# Editing a minibinder against a Moraxellaceae Omp19 domain protein

The target was an alkaline proteinase inhibitor/outer membrane lipoprotein Omp19 domain-containing protein from Moraxellaceae.

Target sequence: MWKQVAALASGLLMSSIVTAADPKIESSKASLYVGKWVMACGTLAEINHLPNRHYMNFDKKYPNQSLTALVWNKDYRWFENRYGKIDNYVGYRFCVSGAIAATQNRLQINVTNPQFIRLMAD

Starting binder: SEEARERREFTKRLMRRLIEGITEFKAKNKALRAAVGVSEPAVSDEEIRDVLSRSRAALANDETPDAELEALAEELLALGKRLLAEEEALRAQ

Every structure and outcome here was predicted by computer, and none was measured in a lab.

## Round 1: L18I

L18I likely made the binder much looser than the starting design. L18, in the binder's first helix, had rested against the target's S31, and with isoleucine the complex could not be modelled reliably. Isoleucine branches closer to the backbone, so shape may matter here as well as hydrophobicity.

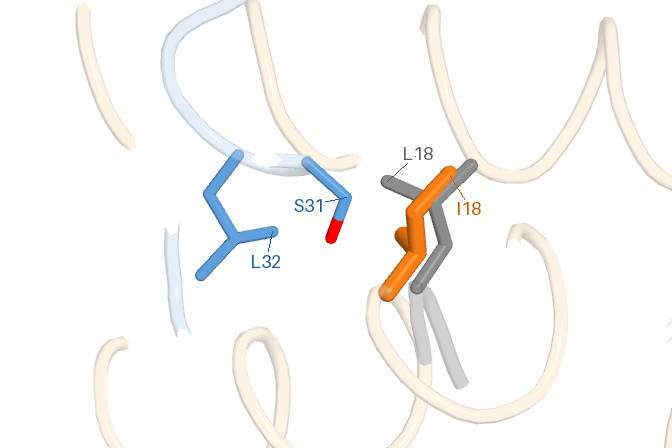
L18I near the target's S31 and L32, with the old side chain gray, the new one orange and target residues blue. Each close-up shows one of several predicted models, with close polar atoms joined by dashes; the text follows the consensus of the predictions, so the two can differ.

## Round 2: L18H

Put simply, L18H was predicted to make the binder stick far less tightly. Leucine's contact with the target's S31 gave way to an uncertain placement of the whole binder. A flat, polar ring apparently could not stand in for leucine either.

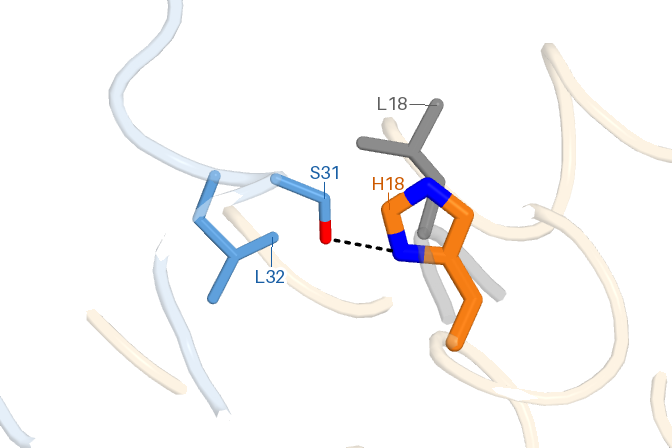
L18H beside the target's S31 and L32.

## Round 3: F10Y and R17S

The computed outcome of F10Y with R17S was a loss in target engagement. In the first helix, F10 had lain against the target's N105 and R106, while R17 hydrogen-bonded to the backbone of its N64 and Q65. The variant had no dependable binding arrangement, and either replacement could have been responsible.

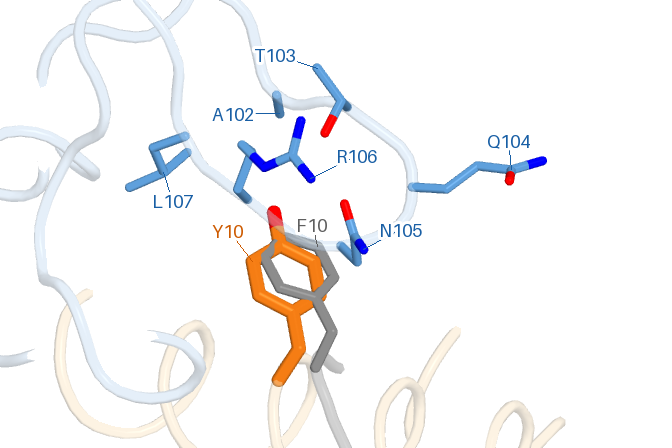
F10Y with the target's residues A102 through L107.

## Round 4: R13F and L14R

The R13F and L14R variant showed much poorer predicted binding. The binder's R13 had leaned on the target's P63 and hydrogen-bonded to its backbone, while L14 nestled against the target's S31 and L107. No convincing complex emerged. Phenylalanine's side chain cannot make that bond, and arginine brings charge to a hydrophobic contact, so both may have hurt.

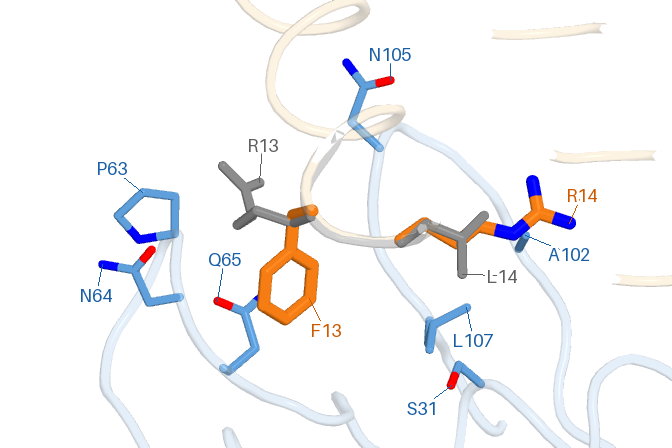
R13F and L14R laid onto the earlier pose, near the target's S31, P63, N64 and L107.

## Round 5: G21F and F25L

G21F with F25L likely made a much looser binder than the best design so far. In the first helix, G21 had grazed the target's L32 and F25 had pressed against it. The new binder could not be placed with confidence. A ring in place of glycine may have crowded the surface, though this round did not separate the replacements.

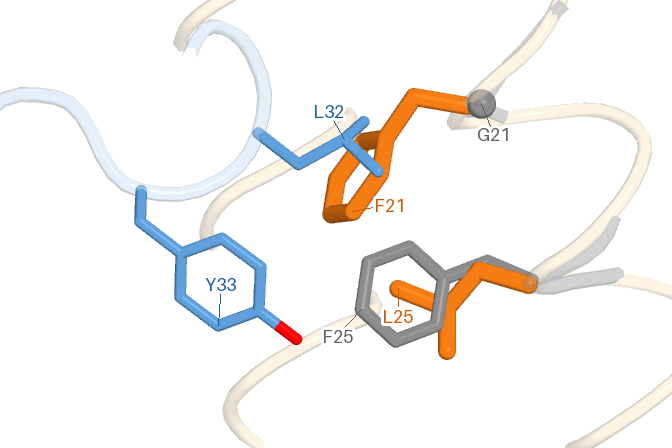
G21F and F25L laid onto the earlier pose, beside the target's L32 and Y33.

## Round 6: F10T and L84M

F10T with L84M was expected to leave the binder holding on far less tightly. F10 had covered the target's N105 and R106, and L84, in the third helix, had met its Y33 and K36. Threonine offers less surface and methionine is more flexible, either of which might explain why no clear pose formed.

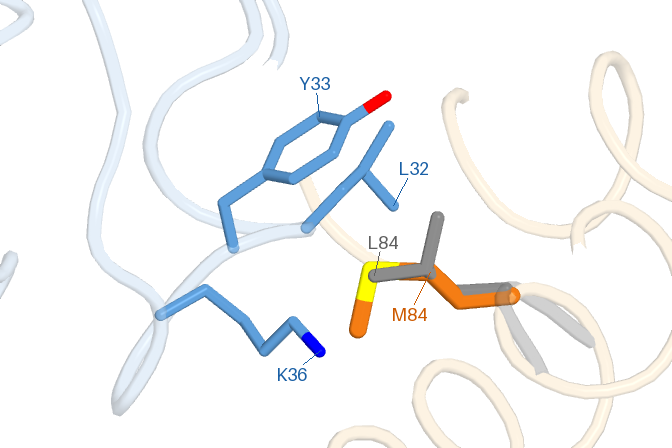
L84M laid onto the earlier pose, near the target's L32, Y33 and K36.

## Round 7: F10Y

For F10Y alone, the modelled outcome was a large loss in engagement. Adding just a hydroxyl to the ring that lay against the target's N105 and R106 left the pose in doubt. The site may lack room or a hydrogen-bonding partner for that group.

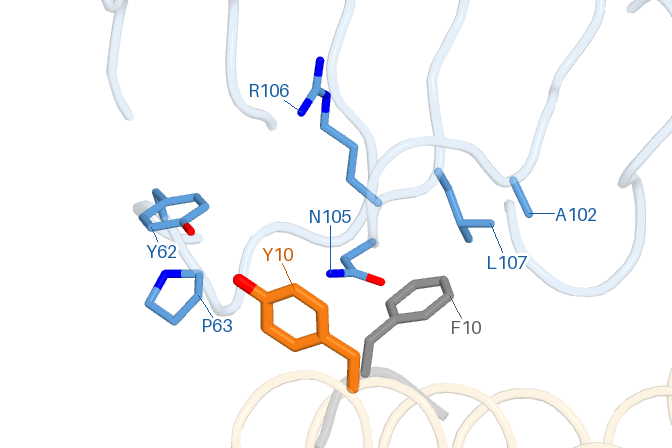
F10Y laid onto the earlier pose, among target residues including P63, N105, R106 and L107.

## Round 8: R7Y and F10T

The R7Y and F10T variant showed far poorer computed binding. The binder's R7 had only brushed the target's N105, whereas F10 sat firmly against N105 and R106. With no trustworthy pose, a new ring one helical turn away seemed no substitute for the one removed.

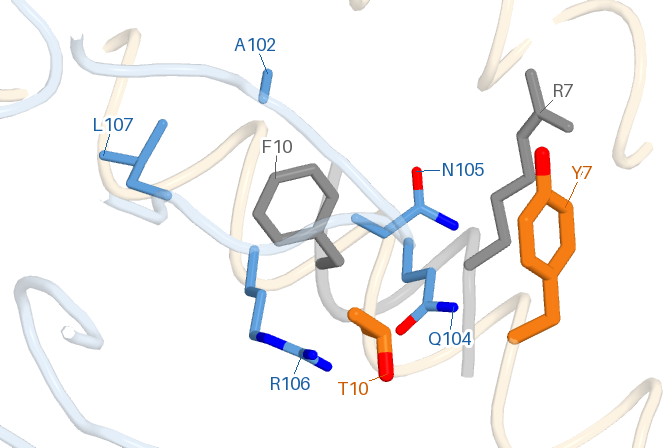
R7Y and F10T near the target's Q104, N105, R106 and L107.

## Round 9: A85E

A85E likely made the binder much tighter, and this variant became the best design so far. Neither alanine nor glutamate at this third-helix position kept steady contact with the target, but the binder shifted its pose. Direct contacts did not explain the gain, which may have come through charge or the binder's own structure.

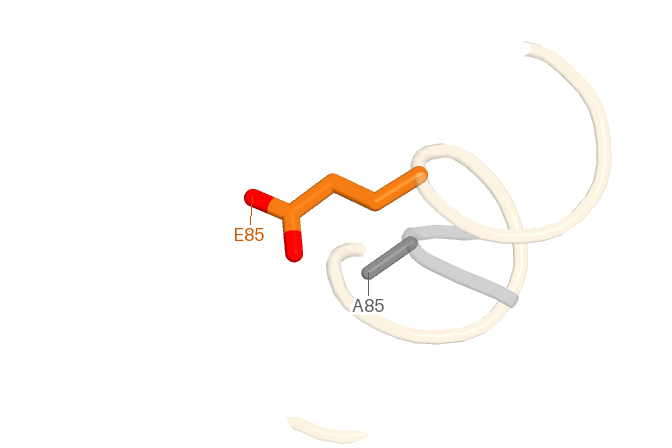
A85E, with no target residue close enough to draw.

## Round 10: E74Q and L77F

Adding E74Q and L77F to the A85E design was predicted to loosen its grip greatly. In the third helix, E74 had skimmed the target's W2, while Q74 made no lasting contact. F77 met the target's V34 just as L77 had. These small differences did not account for so large a drop.

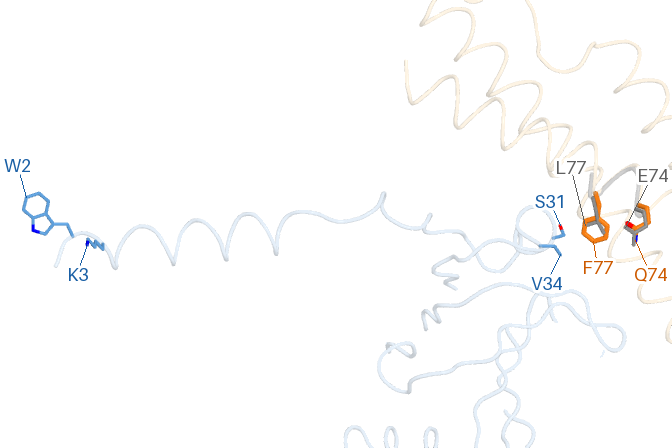
E74Q and L77F with the target's W2, K3, S31 and V34.

## Round 11: E24W and L77F

The predicted outcome of E24W with L77F was a large loss. The binder's E24, in the first helix, had formed a salt bridge with the target's K29, and L77 had touched the target's V34. The complex became uncertain. Since F77 had kept its contact in the previous round, losing the charge pair was a plausible cause.

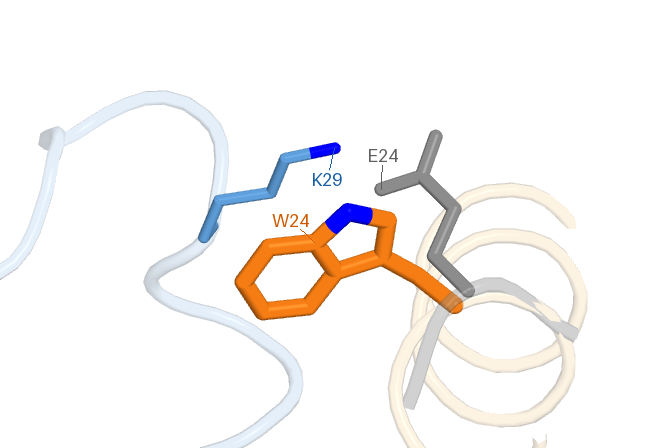
E24W laid onto the earlier pose, next to the target's K29.

## Round 12: L14Q and E24D

The L14Q and E24D variant showed much poorer modelled binding. In the shifted pose, L14 had sat against the target's W2 and L107, and E24 still paired with the target's K29. No reliable arrangement remained. Glutamine is polar for such greasy neighbours, and aspartate keeps the charge but may fall short of the lysine.

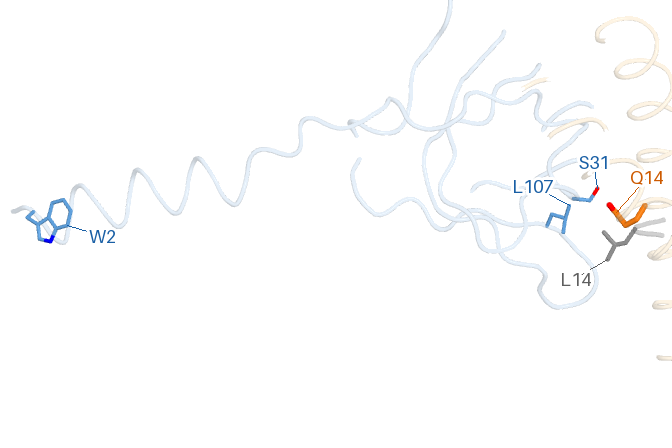
L14Q near the target's W2, S31 and L107.

## Round 13: R17S and L77F

R17S with L77F likely made the binder far tighter than the best design so far, and both joined A85E. Where R17 had reached the backbone of the target's N64 and Q65, S17 hydrogen-bonded to the target's S31. F77 kept the contact with the target's V34, the pose shifted, and the binder's F10 gained contact with the target's L107.

The shorter serine may have let the helix settle differently. Each replacement had already appeared in a losing pair, however, so the benefit seemed to depend on context, and neither could take sole credit.

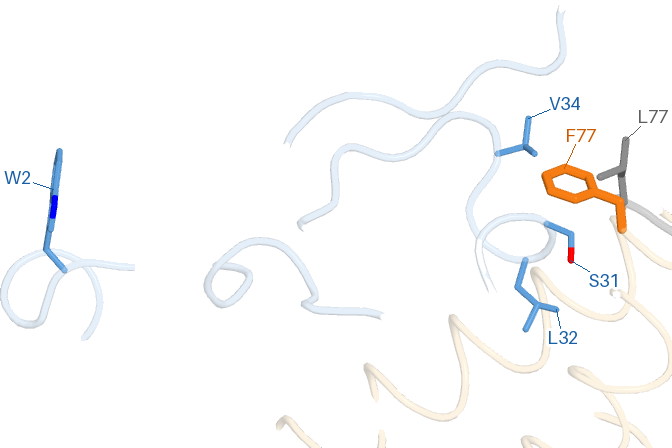
L77F with the target's W2, S31, L32 and V34.

## Round 14: E20L and L84F

Put simply, E20L with L84F was expected to make the binder cling far less tightly. The binder's E20 had formed a salt bridge with the target's K29, and L84 had rested on the target's Y33 and K36. The variant found no convincing pose, perhaps because of leucine beside a charge, the bulkier ring at 84, or both.

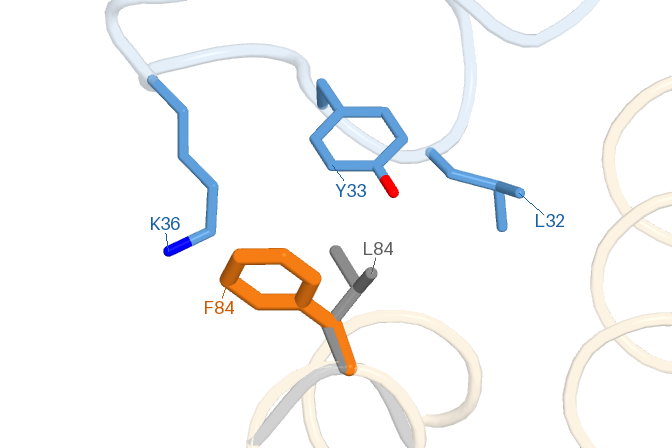
L84F laid onto the earlier pose, beside the target's L32, Y33 and K36.

## Round 15: E3V

The computed outcome of E3V was a loss in engagement. Near the start of the binder's first helix, glutamate and valine both just grazed the target's N105, so contacts offered no explanation. Valine's weaker preference for helices may have contributed.

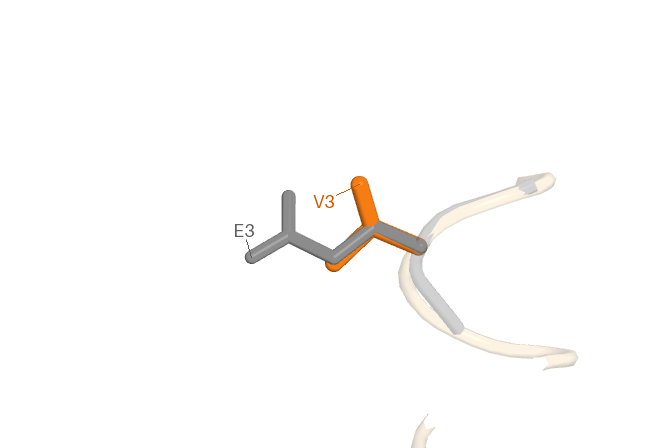
E3V, with the old binder laid onto the new pose and no target residue near enough to draw.

## Round 16: G21S

The G21S variant showed poorer predicted binding. Glycine had lightly touched the target's L32, and serine brushed its K29, S31 and L32 without gaining a firm interaction. As with phenylalanine earlier, there may have been too little room for a side chain.

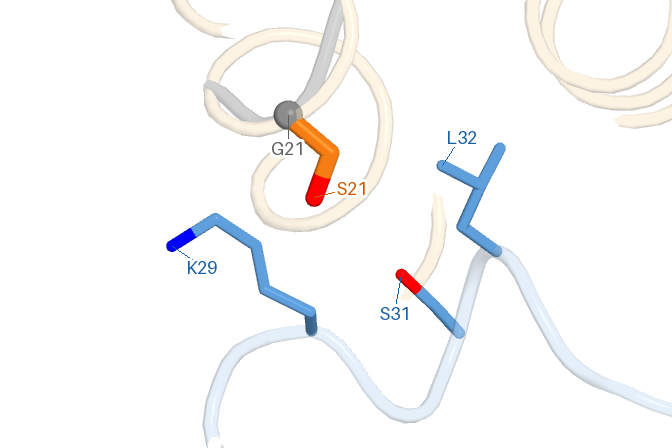
G21S near the target's K29, S31 and L32, with the old binder laid onto the new pose.

## Round 17: E20S and F25L

E20S with F25L likely made the binder tighter, and both were carried forward. S20 only skimmed the target's K29, giving up E20's salt bridge, and L25 lost F25's steady contact with the target's L32. The binder's L84 also came away from the target's K36. These losses did not explain the gain, but they suggested that those contacts were dispensable in this design.

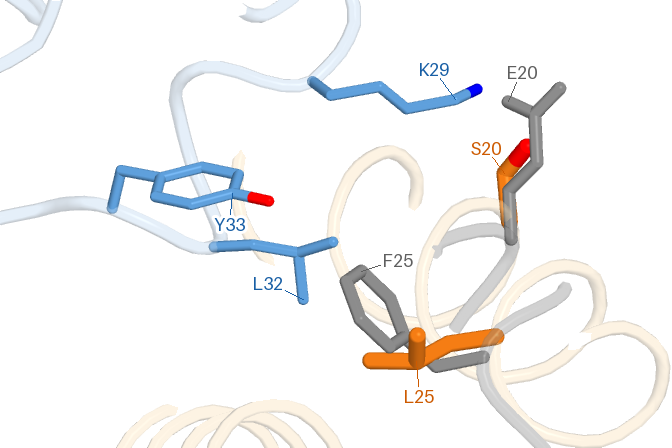
E20S and F25L with the target's K29, L32 and Y33.

## Round 18: E6L and L84F

E6L with L84F was predicted to make the binder adhere much less tightly. The binder's E6 had grazed the target's N105, whereas L6 leaned on its P63. L84 had met the target's L32 and Y33, while F84 met Y33 and K36.

Elsewhere, the binder's R7 hydrogen-bonded to the backbone of the target's Q104, and F10 reached that residue too. The binder's R13 gained a hydrogen bond to the target's N64 but stopped resting on P63. The new contacts apparently did not make up for those disturbed.

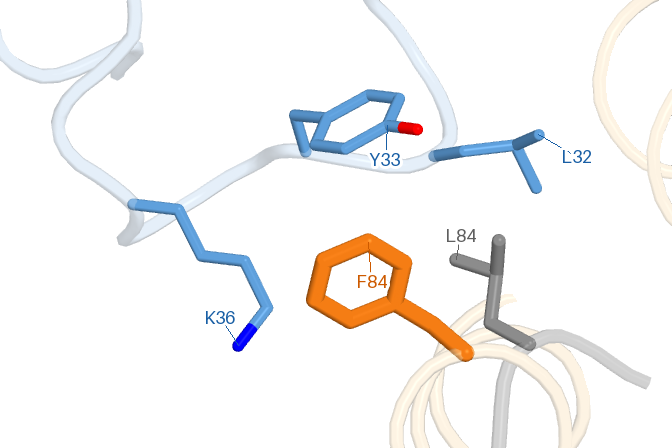
L84F against the target's L32, Y33 and K36.

## Round 19: F10L and E87M

The modelled outcome of F10L with E87M was a large loss. F10 had spanned the target's N105, R106 and L107, while E87, in the third helix, had no steady target contact. The pose became unreliable. Losing the ring seemed the likelier cause, although the replacements were not tested apart.

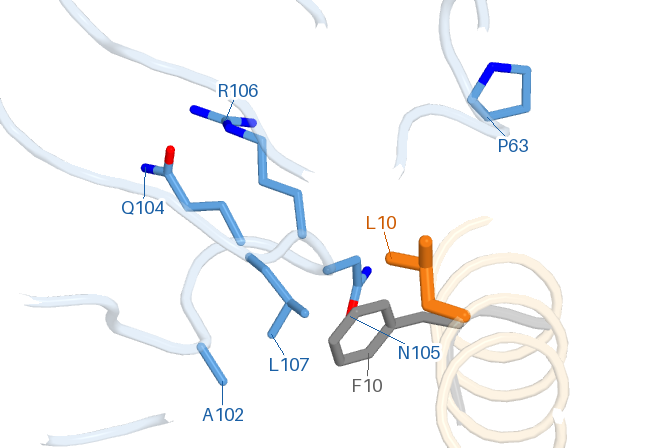
F10L laid onto the earlier pose, near the target's P63, N105, R106 and L107.

## The final design

The best design overall came from round 17 and carried R17S, E20S, F25L, L77F and A85E. It had a confidently modelled interface and was predicted to bind far better than the starting design.

Final binder: SEEARERREFTKRLMRSLISGITELKAKNKALRAAVGVSEPAVSDEEIRDVLSRSRAALANDETPDAELEALAEELFALGKRLLEEEEALRAQ

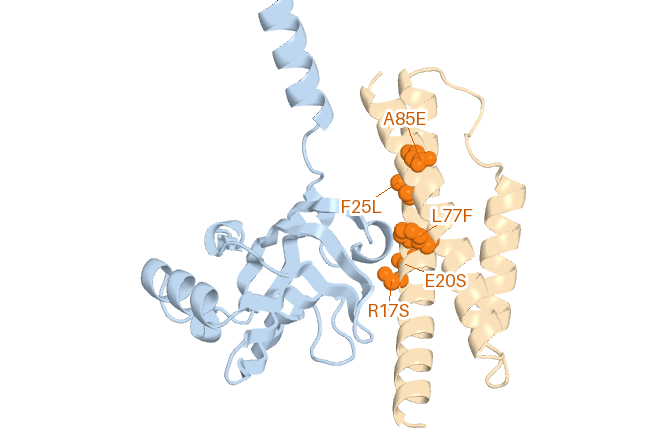
The final complex, with the target pale blue, the binder pale orange and side chains that differ from the start as orange spheres.

## What this target wants

The predictions favor a hydrophobic face on the binder's first helix: phenylalanine at 10 against the target's N105, R106 and L107, leucine at 14 against its S31 and L107, and leucine at 18 against its S31 and L32. Polar contacts accompany these, with arginine at 13 bonding to the backbone of the target's P63, serine at 17 bonding to its S31, and glutamate at 24 pairing with its K29.

On the third helix, they favor a hydrophobic residue at 77 against the target's V34 (phenylalanine, when paired with S17) and leucine at 84 against its L32 and Y33. Glutamate at 85 helped without steady target contact, and smaller residues at 20 and 25 helped as a pair.

The predictions argue against changing the binder's F10 or L18, even conservatively, or adding a side chain at G21. Polar residues at 14, replacements of E24 and bulkier residues at 84 also look risky, though they were tested only in pairs. Extra contacts alone did not bring better predicted binding.